# Shaping a minibinder against a PIN domain protein

The starting design is a helical minibinder of 83 residues that cannot be placed on its target with any confidence. That target is a PIN domain-containing protein from Bacillota.

Target sequence: MIERCLNLIKYLLDTNIIIYNKKGLTPAVEFLAEIEENPEVEIIYSTIVEAELFSYPNLTAEDERQFEDALKTGEIIDVNSKIARKAGELRKISRNIYNKKLKLPDALVAATAMEHAATLITRNENDFNHLLNHGLSLYNPFK

Starting design: MDERLVEILDEFLEELARIAREDPEAGLEFVREGMDVLQAMGFDERQRRFIRAFFRIARQSIKRRGGRVDVAKLRELMRRFLQ

Here is the predicted structure of the unmutated complex.
Amino acid sequence: MIERCLNLIKYLLDTNIIIYNKKGLTPAVEFLAEIEENPEVEIIYSTIVEAELFSYPNLTAEDERQFEDALKTGEIIDVNSKIARKAGELRKISRNIYNKKLKLPDALVAATAMEHAATLITRNENDFNHLLNHGLSLYNPFK
Amino acid sequence: MDERLVEILDEFLEELARIAREDPEAGLEFVREGMDVLQAMGFDERQRRFIRAFFRIARQSIKRRGGRVDVAKLRELMRRFLQ
Repeated sequence: MIERCLNLIKYLLDTNIIIYNKKGLTPAVEFLAEIEENPEVEIIYSTIVEAELFSYPNLTAEDERQFEDALKTGEIIDVNSKIARKAGELRKISRNIYNKKLKLPDALVAATAMEHAATLITRNENDFNHLLNHGLSLYNPFK
Repeated sequence: MDERLVEILDEFLEELARIAREDPEAGLEFVREGMDVLQAMGFDERQRRFIRAFFRIARQSIKRRGGRVDVAKLRELMRRFLQ
């Protein structure tokens, strides 16, 4: 049997996907509607994504309630030492092999996806594409 | 226990279906309140994962189906969870 016994597909949703869904951009809206109805999908979030959402400028109380509701669709994963060290490795790889400055928040999100065997869902595919050869799974619903 | 969780969710689902049919926004609020209560009850990690999936699907069902909760789908999920 080539299907996994658990039948779970894990997606880590990046901040931009949540924001674009809130703004009504069709690729994000349709992707989230599809996966939210699929019981074989497990959604996870990073505490980095949580921090970015709640630091957005001009947040209203209703905006915060909407972000809270979105985050309840999945488990929020803390940054532990293993994830932090993985992020450091990814930053070294990005700089030394690809001459790219991978920002620490992006590195932490990518490391979380890798450590949890999750596909990172993001609009900013170009910031992560070089990491596909290093174990990152990536999907951009806007492509 | 998984059976206790499913009993709670099944009772919740029956009431949710009635509320959301009358007023979808009241149904969405009932989902939020139910989620908050269940997250506070000290279920284990596997159970919490199921709770999140259950409420995610219930919420989406109300939003996409004009307040008509997909009771059959959610009951099938509960059956699968117990197996």

All structures and binding outcomes here are computational predictions, and none has been measured by experiment. Each mutant is compared with the template, the best design so far. Residues belong to the binder unless marked as the target's.

## Helix 3 and its neighbors

Problem: E29 in helix 2 and E45, R56 and Q60 in helix 3 have no known partners. What does E29Y/E45H/R56N/Q60K do?

Solution: The calculation disfavors it. Placement stays uncertain, so contacts offer no explanation.

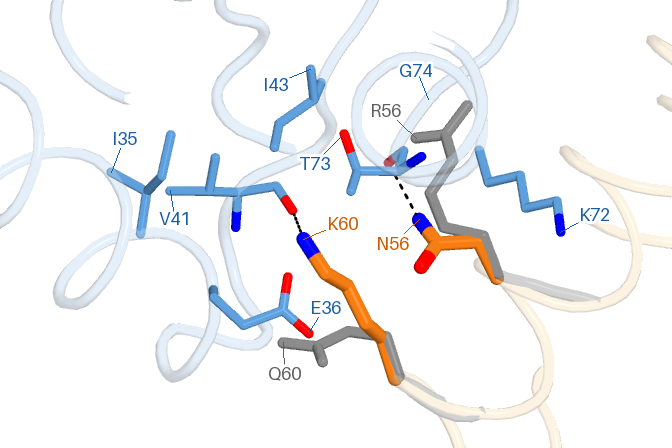
R56N and Q60K near target I35, E36 and T73, with the old binder laid onto the new pose (old side chains gray, new orange, target blue). In every panel, a dashed line is a polar contact in that particular model; the text counts only contacts that most of the models share.

Problem: E29Q/R52L/I57V/R64F removes charges from helices 2 and 3 and shortens an isoleucine, all at sites without assigned contacts. Does that help?

Solution: It ranks lower, again with no reliable pose to interpret.

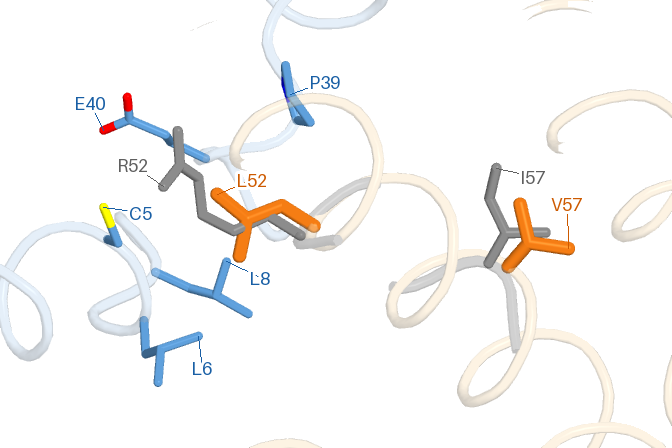
R52L and I57V near target C5, L6 and P39, with the old binder laid onto the new pose.

Problem: R56W/L77S makes helix 3 more aromatic and helix 4 more polar, where neither old residue has a known partner. What follows?

Solution: Predicted binding is reduced, and the binder's position remains unresolved.

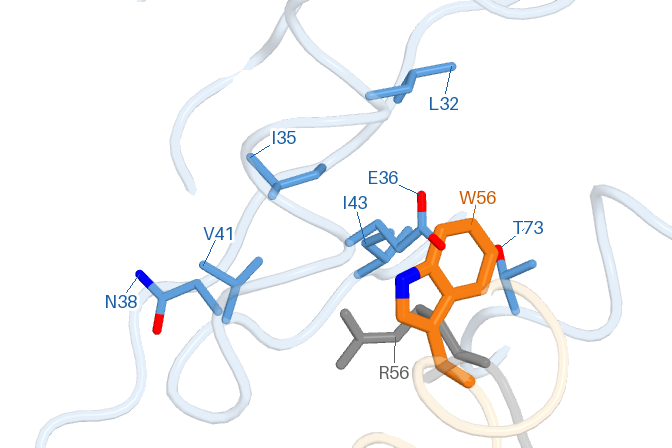
R56W near target I35, E36 and V41.

Problem: M35H/Q60A/D70N alters helix 2, helix 3 and the next loop, still with no contacts to guide us. How does it rank?

Solution: Far higher, and it becomes the template. A pose emerges, with H35 against target K72, A60 against target E37 and N70 grazing that same glutamate. A small side chain at 60 may let the helix approach, and losing D70's charge may ease repulsion, but the effects cannot be separated.

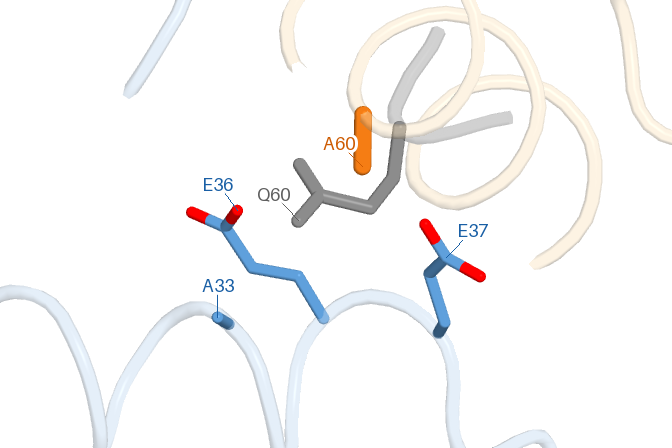
Q60A beside target A33, E36 and E37.

Problem: Neither R46 nor A53 in helix 3 touches the target steadily. What comes of R46E/A53K?

Solution: Predicted affinity is much higher, and both substitutions are carried forward. E46 rests on target M1, while K53 hydrogen-bonds to target N7 and the backbone of target P39, also lying against that proline. D2 and F81 engage target R4 and R52 meets target T73, although K73 loses its salt bridge to target E37. Lysine's reach plausibly anchors the helix to these loops, though it is not tested alone.

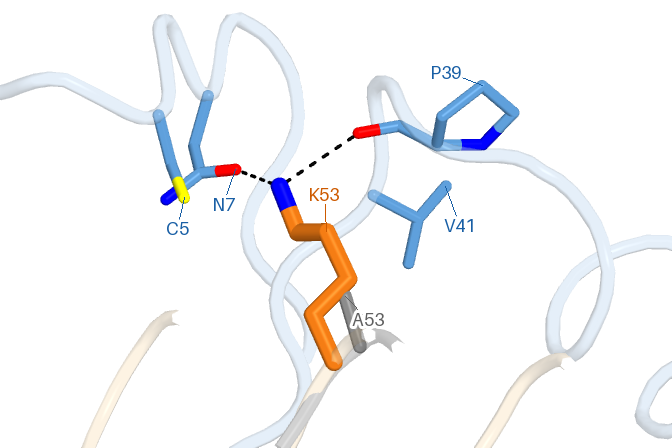
A53K beside target C5, N7 and P39.

## The rim and the outer surface

Problem: M1 makes no lasting contact, whereas R59 in helix 3 forms a salt bridge with target D69. What about M1S/R59H?

Solution: Predicted binding is essentially unchanged, and the template stays. H59 only brushes target D69. However, S61 gains a backbone hydrogen bond to target E37 and R32 no longer sits close to the like-charged target R65, which may offset the loss.

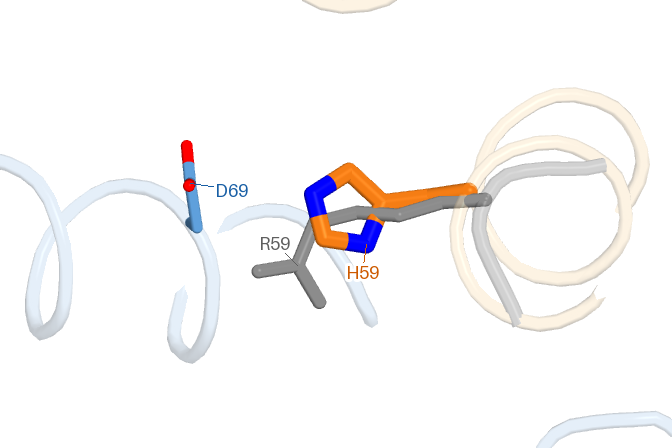
R59H beside target D69.

Problem: E22A/F30M/V37A/D44S changes helix 1, helix 2 and a loop, all at residues without steady target contact. Can it matter?

Solution: The calculation favors it, making this the new template. The new residues make no steady contact either, and R80 loses a salt bridge to target E40. Contacts do not explain the gain; the binder's own packing might.

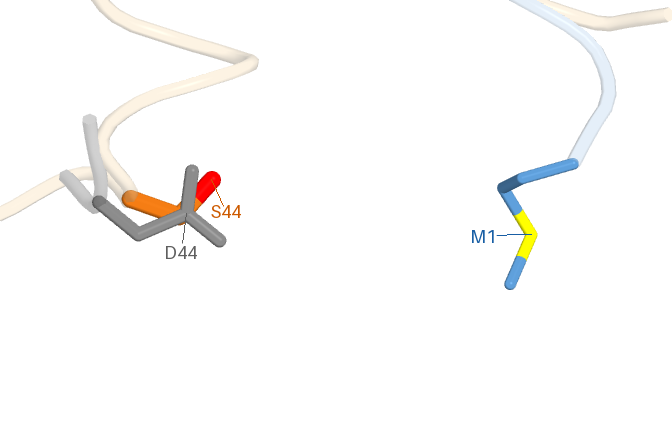
D44S near target M1.

## Along the acidic patch

Problem: In helix 3, A60 lies against target E36 and E37, and R64 against target A33. How does A60K/R64V fare?

Solution: It is predicted to weaken binding greatly. K60 forms a salt bridge with target E36 and K73 regains one with target E37, but V64 leaves target A33 and merely skims E37. Crowding at 60 or lost reach at 64 may outweigh the new charge pairs.

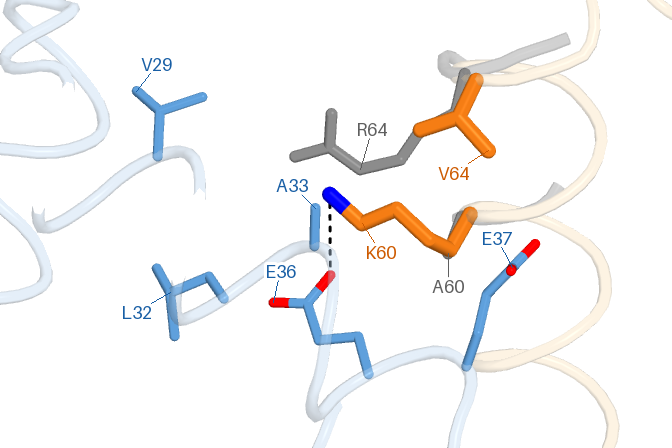
A60K and R64V beside target A33, E36 and E37.

Problem: D36 in helix 2 pairs with target K72. In helix 3, E45 sits near the like-charged target E75, E46 grazes target R4, and I57 lies on target E37 and P39. What does D36N/E45S/E46R/I57F do?

Solution: It ranks far lower. N36 keeps only a hydrogen bond to target K72, S45 and R46 make no steady contact, and F57 additionally meets target N38. The links from D2 and F81 to target R4 disappear. Weaker charge pairing and a bulky ring shifting the helix are both plausible causes.

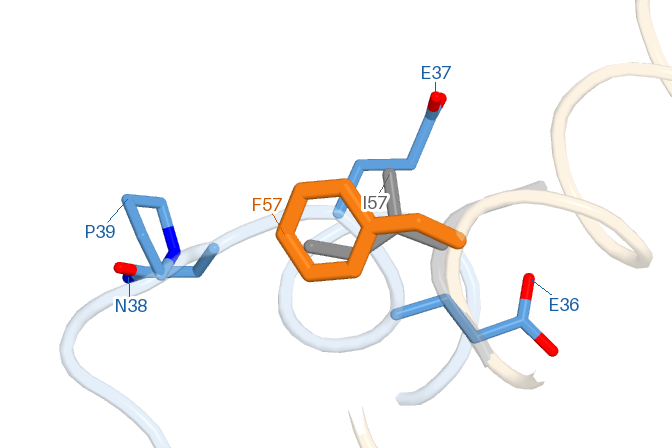
I57F beside target E37, N38 and P39.

## Helix 1 and the target's strands

Problem: R21A/A22R moves an arginine one step along helix 1, where neither residue contacts the target. Is there an effect?

Solution: Predicted affinity hardly moves, so the template is kept. Both positions remain clear of the target, probably leaving it indifferent to the swap.

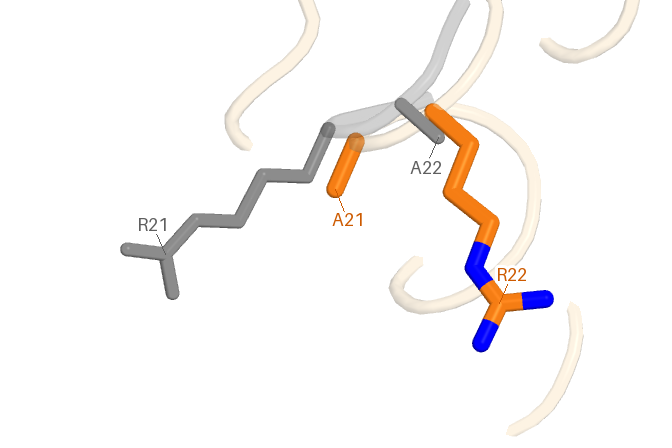
R21A and A22R, with no target residue close enough to draw.

Problem: In helix 3, R49 brushes target N7, and R52 stretches across target T73, G74 and E75. What happens with R49W/R52V?

Solution: Predicted binding is reduced. W49 covers target E42, I44 and E75, but V52 keeps only target G74. The ring apparently cannot replace the arginines' reach and charge beside these acidic strands.

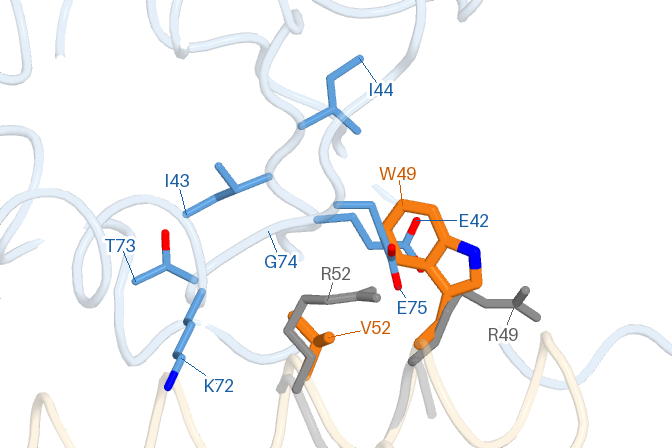
R49W and R52V near target E42, I44, G74 and E75.

## Helix 4 and the target's loops

Problem: K73 in helix 4 hydrogen-bonds to the backbone of target E37, while D10 and M78 have no steady partner. How does D10R/K73L/M78L compare?

Solution: It ranks about level and is not adopted. R10 and L78 stay out of contact, while L73 settles against target P39, perhaps trading the hydrogen bond for comparable nonpolar contact.

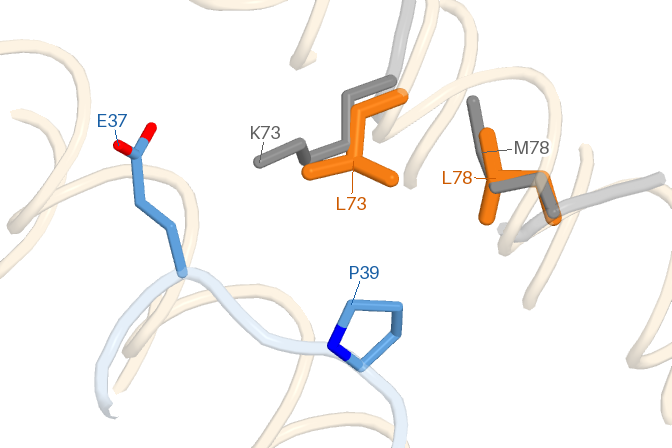
K73L and M78L, with target E37 and P39.

Problem: F50 in helix 3 rests on target C5, while E46 and the loop residue N70 lightly touch target R4 and E37, respectively. What of E46Q/F50I/N70I?

Solution: The calculation disfavors it. I70 still grazes target E37, but Q46 and I50 lose contact, and D2 and F81 release target R4. This end of the interface seems to loosen, despite a restored salt bridge from R80 to target E40.

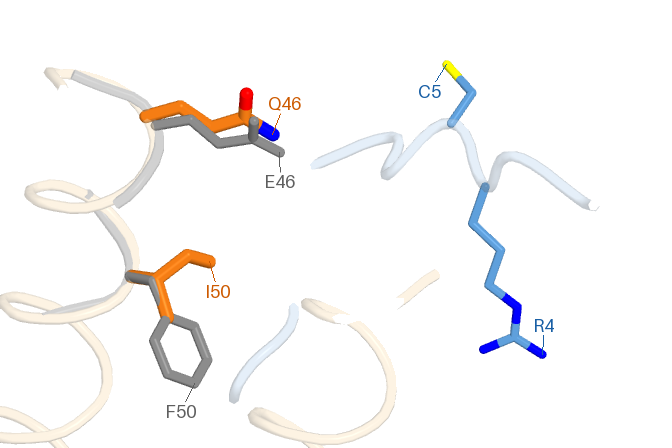
E46Q and F50I near target R4 and C5.

Problem: R56 in helix 3 hydrogen-bonds to the backbone of target E36, N38 and V41 and lies against target E36 and T73. R80 in helix 4 rests on target L6. What does R56Y/R80N do?

Solution: Predicted affinity falls sharply, and the binder can no longer be placed reliably. Tyrosine cannot reproduce arginine's fan of hydrogen-bond donors, a likely cause, although R80N may contribute.

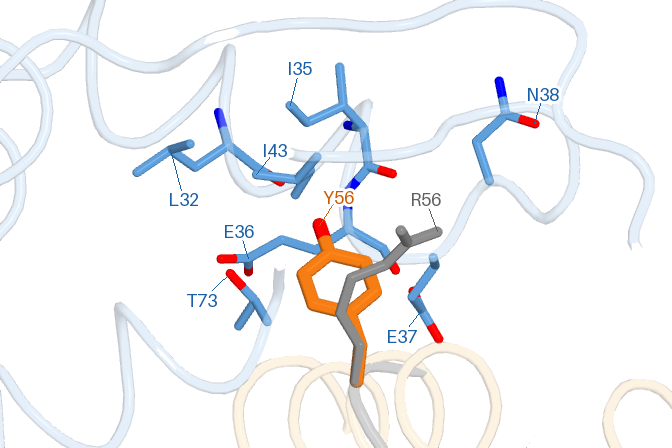
R56Y near target E36, N38 and T73, with the mutant laid onto the template's pose.

## Helices 2 and 3 across the site

Problem: R32 in helix 2 forms a salt bridge with target D69, R49 grazes target N7, and R52 spans target T73 to E75. How does R32N/R49Y/R52N rank?

Solution: Much lower. N32 scarcely reaches target D69 and K72, Y49 lies on target E42, I44 and E75, and N52 hydrogen-bonds to target G74 and E75. Even with R48 now pairing with target E75, shedding so much positive charge probably suits this acidic surface poorly.

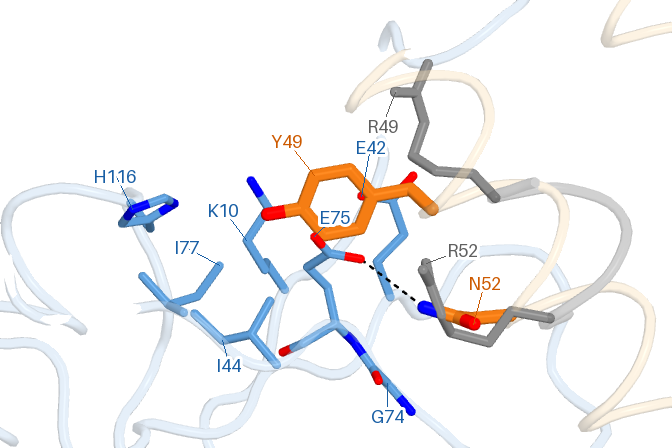
R49Y and R52N near target E42, I44, G74 and E75.

Problem: R32 pairs with target D69, K53 bonds to target N7 and P39, and R56 and K73 bond to the backbone around target E37. What follows from R32K/K53R/R56Q/K73I?

Solution: It is strongly disfavored by the calculation, and the pose becomes uncertain. Replacing R56 is again a suspect, since glutamine is shorter and neutral, but the other substitutions could share the blame.

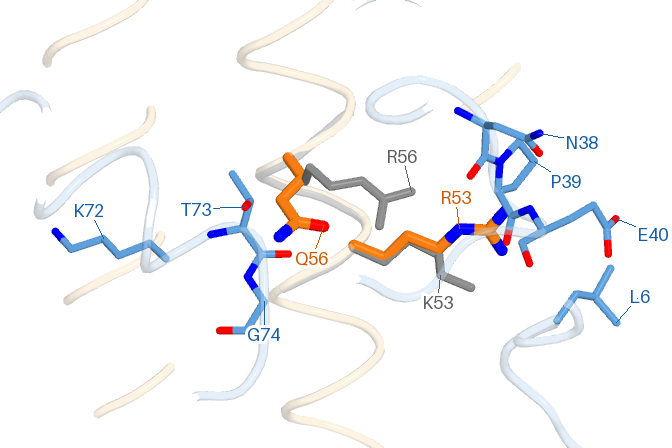
K53R and R56Q near target N38, P39 and T73, with the mutant laid onto the template's pose.

Problem: H35 lies against target K72, E46 brushes target R4, and F50 covers target C5. What does H35I/E46R/F50L bring?

Solution: Predicted binding is about the same, and the template stands. R46 and L50 make no steady contact, and D2 and F81 again release target R4. Meanwhile I35 touches target K72 and T73, and Q39 and R59 gain hydrogen bonds to target K72 and Q66, respectively. Gains on one side may balance losses on the other.

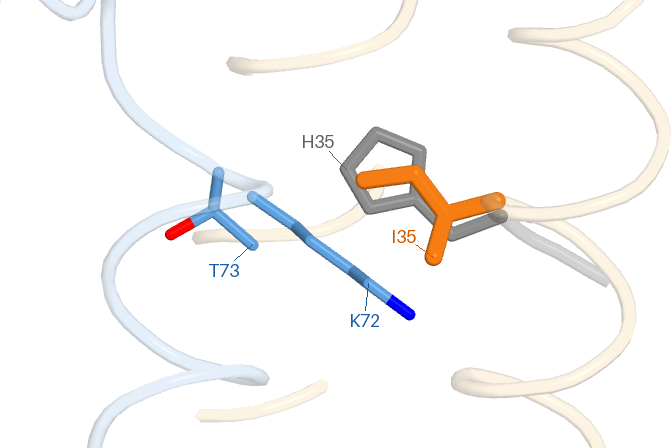
H35I beside target K72 and T73.

Problem: R32 pairs with target D69, while E46 and the terminal Q83 just reach target R4. How does R32H/E46F/Q83N fare?

Solution: It is predicted to weaken binding. H32 hydrogen-bonds to target R65, D69 and K72, F46 rests on target I2, and N83 loses contact. The new bonds may be worth less than the lost salt bridge.

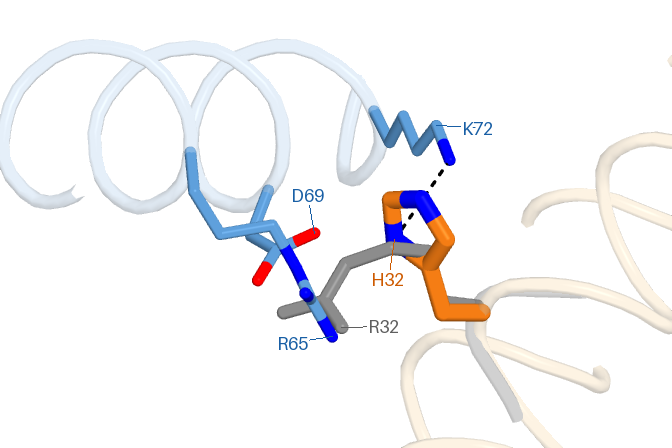
R32H beside target R65, D69 and K72.

## What this target wants

The best design combines M35H/Q60A/D70N, R46E/A53K and E22A/F30M/V37A/D44S. It ranks far above the start, with a confidently modelled interface.

Final design: MDERLVEILDEFLEELARIARADPEAGLEMVREGHDALQAMGFSEEQRRFIRKFFRIARASIKRRGGRVNVAKLRELMRRFLQ

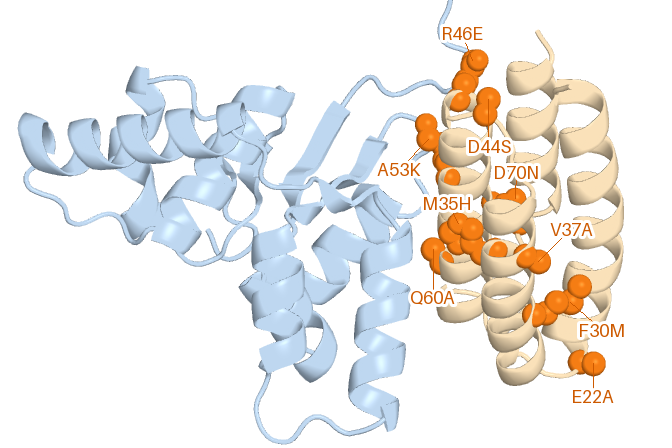
The final complex, with the target pale blue, the binder pale orange and side chains that differ from the start as orange spheres.

Because substitutions came in groups, each preference is an inference. The predictions favor a helix 3 with long, positive side chains: R56 and K53 donating hydrogen bonds to the target's backbone from E36 to V41, and R52 lying along target T73 to E75. They also favor a small residue at 60, an aliphatic one at 57 and a long one at 64.

In helix 2, the calculation prefers complementary charges, R32 for target D69 and D36 for target K72, with histidine or isoleucine at 35. F50, D2, R80 and F81 hold target R4 to L6, though gains elsewhere seem able to offset some loss there. Positions 21, 22, 59 and 73 appear more tolerant.

The predictions argue against replacing R56, shortening R52 or R32, and enlarging A60. An added aromatic contact or salt bridge is not expected to help if it costs the contacts that seat the helices.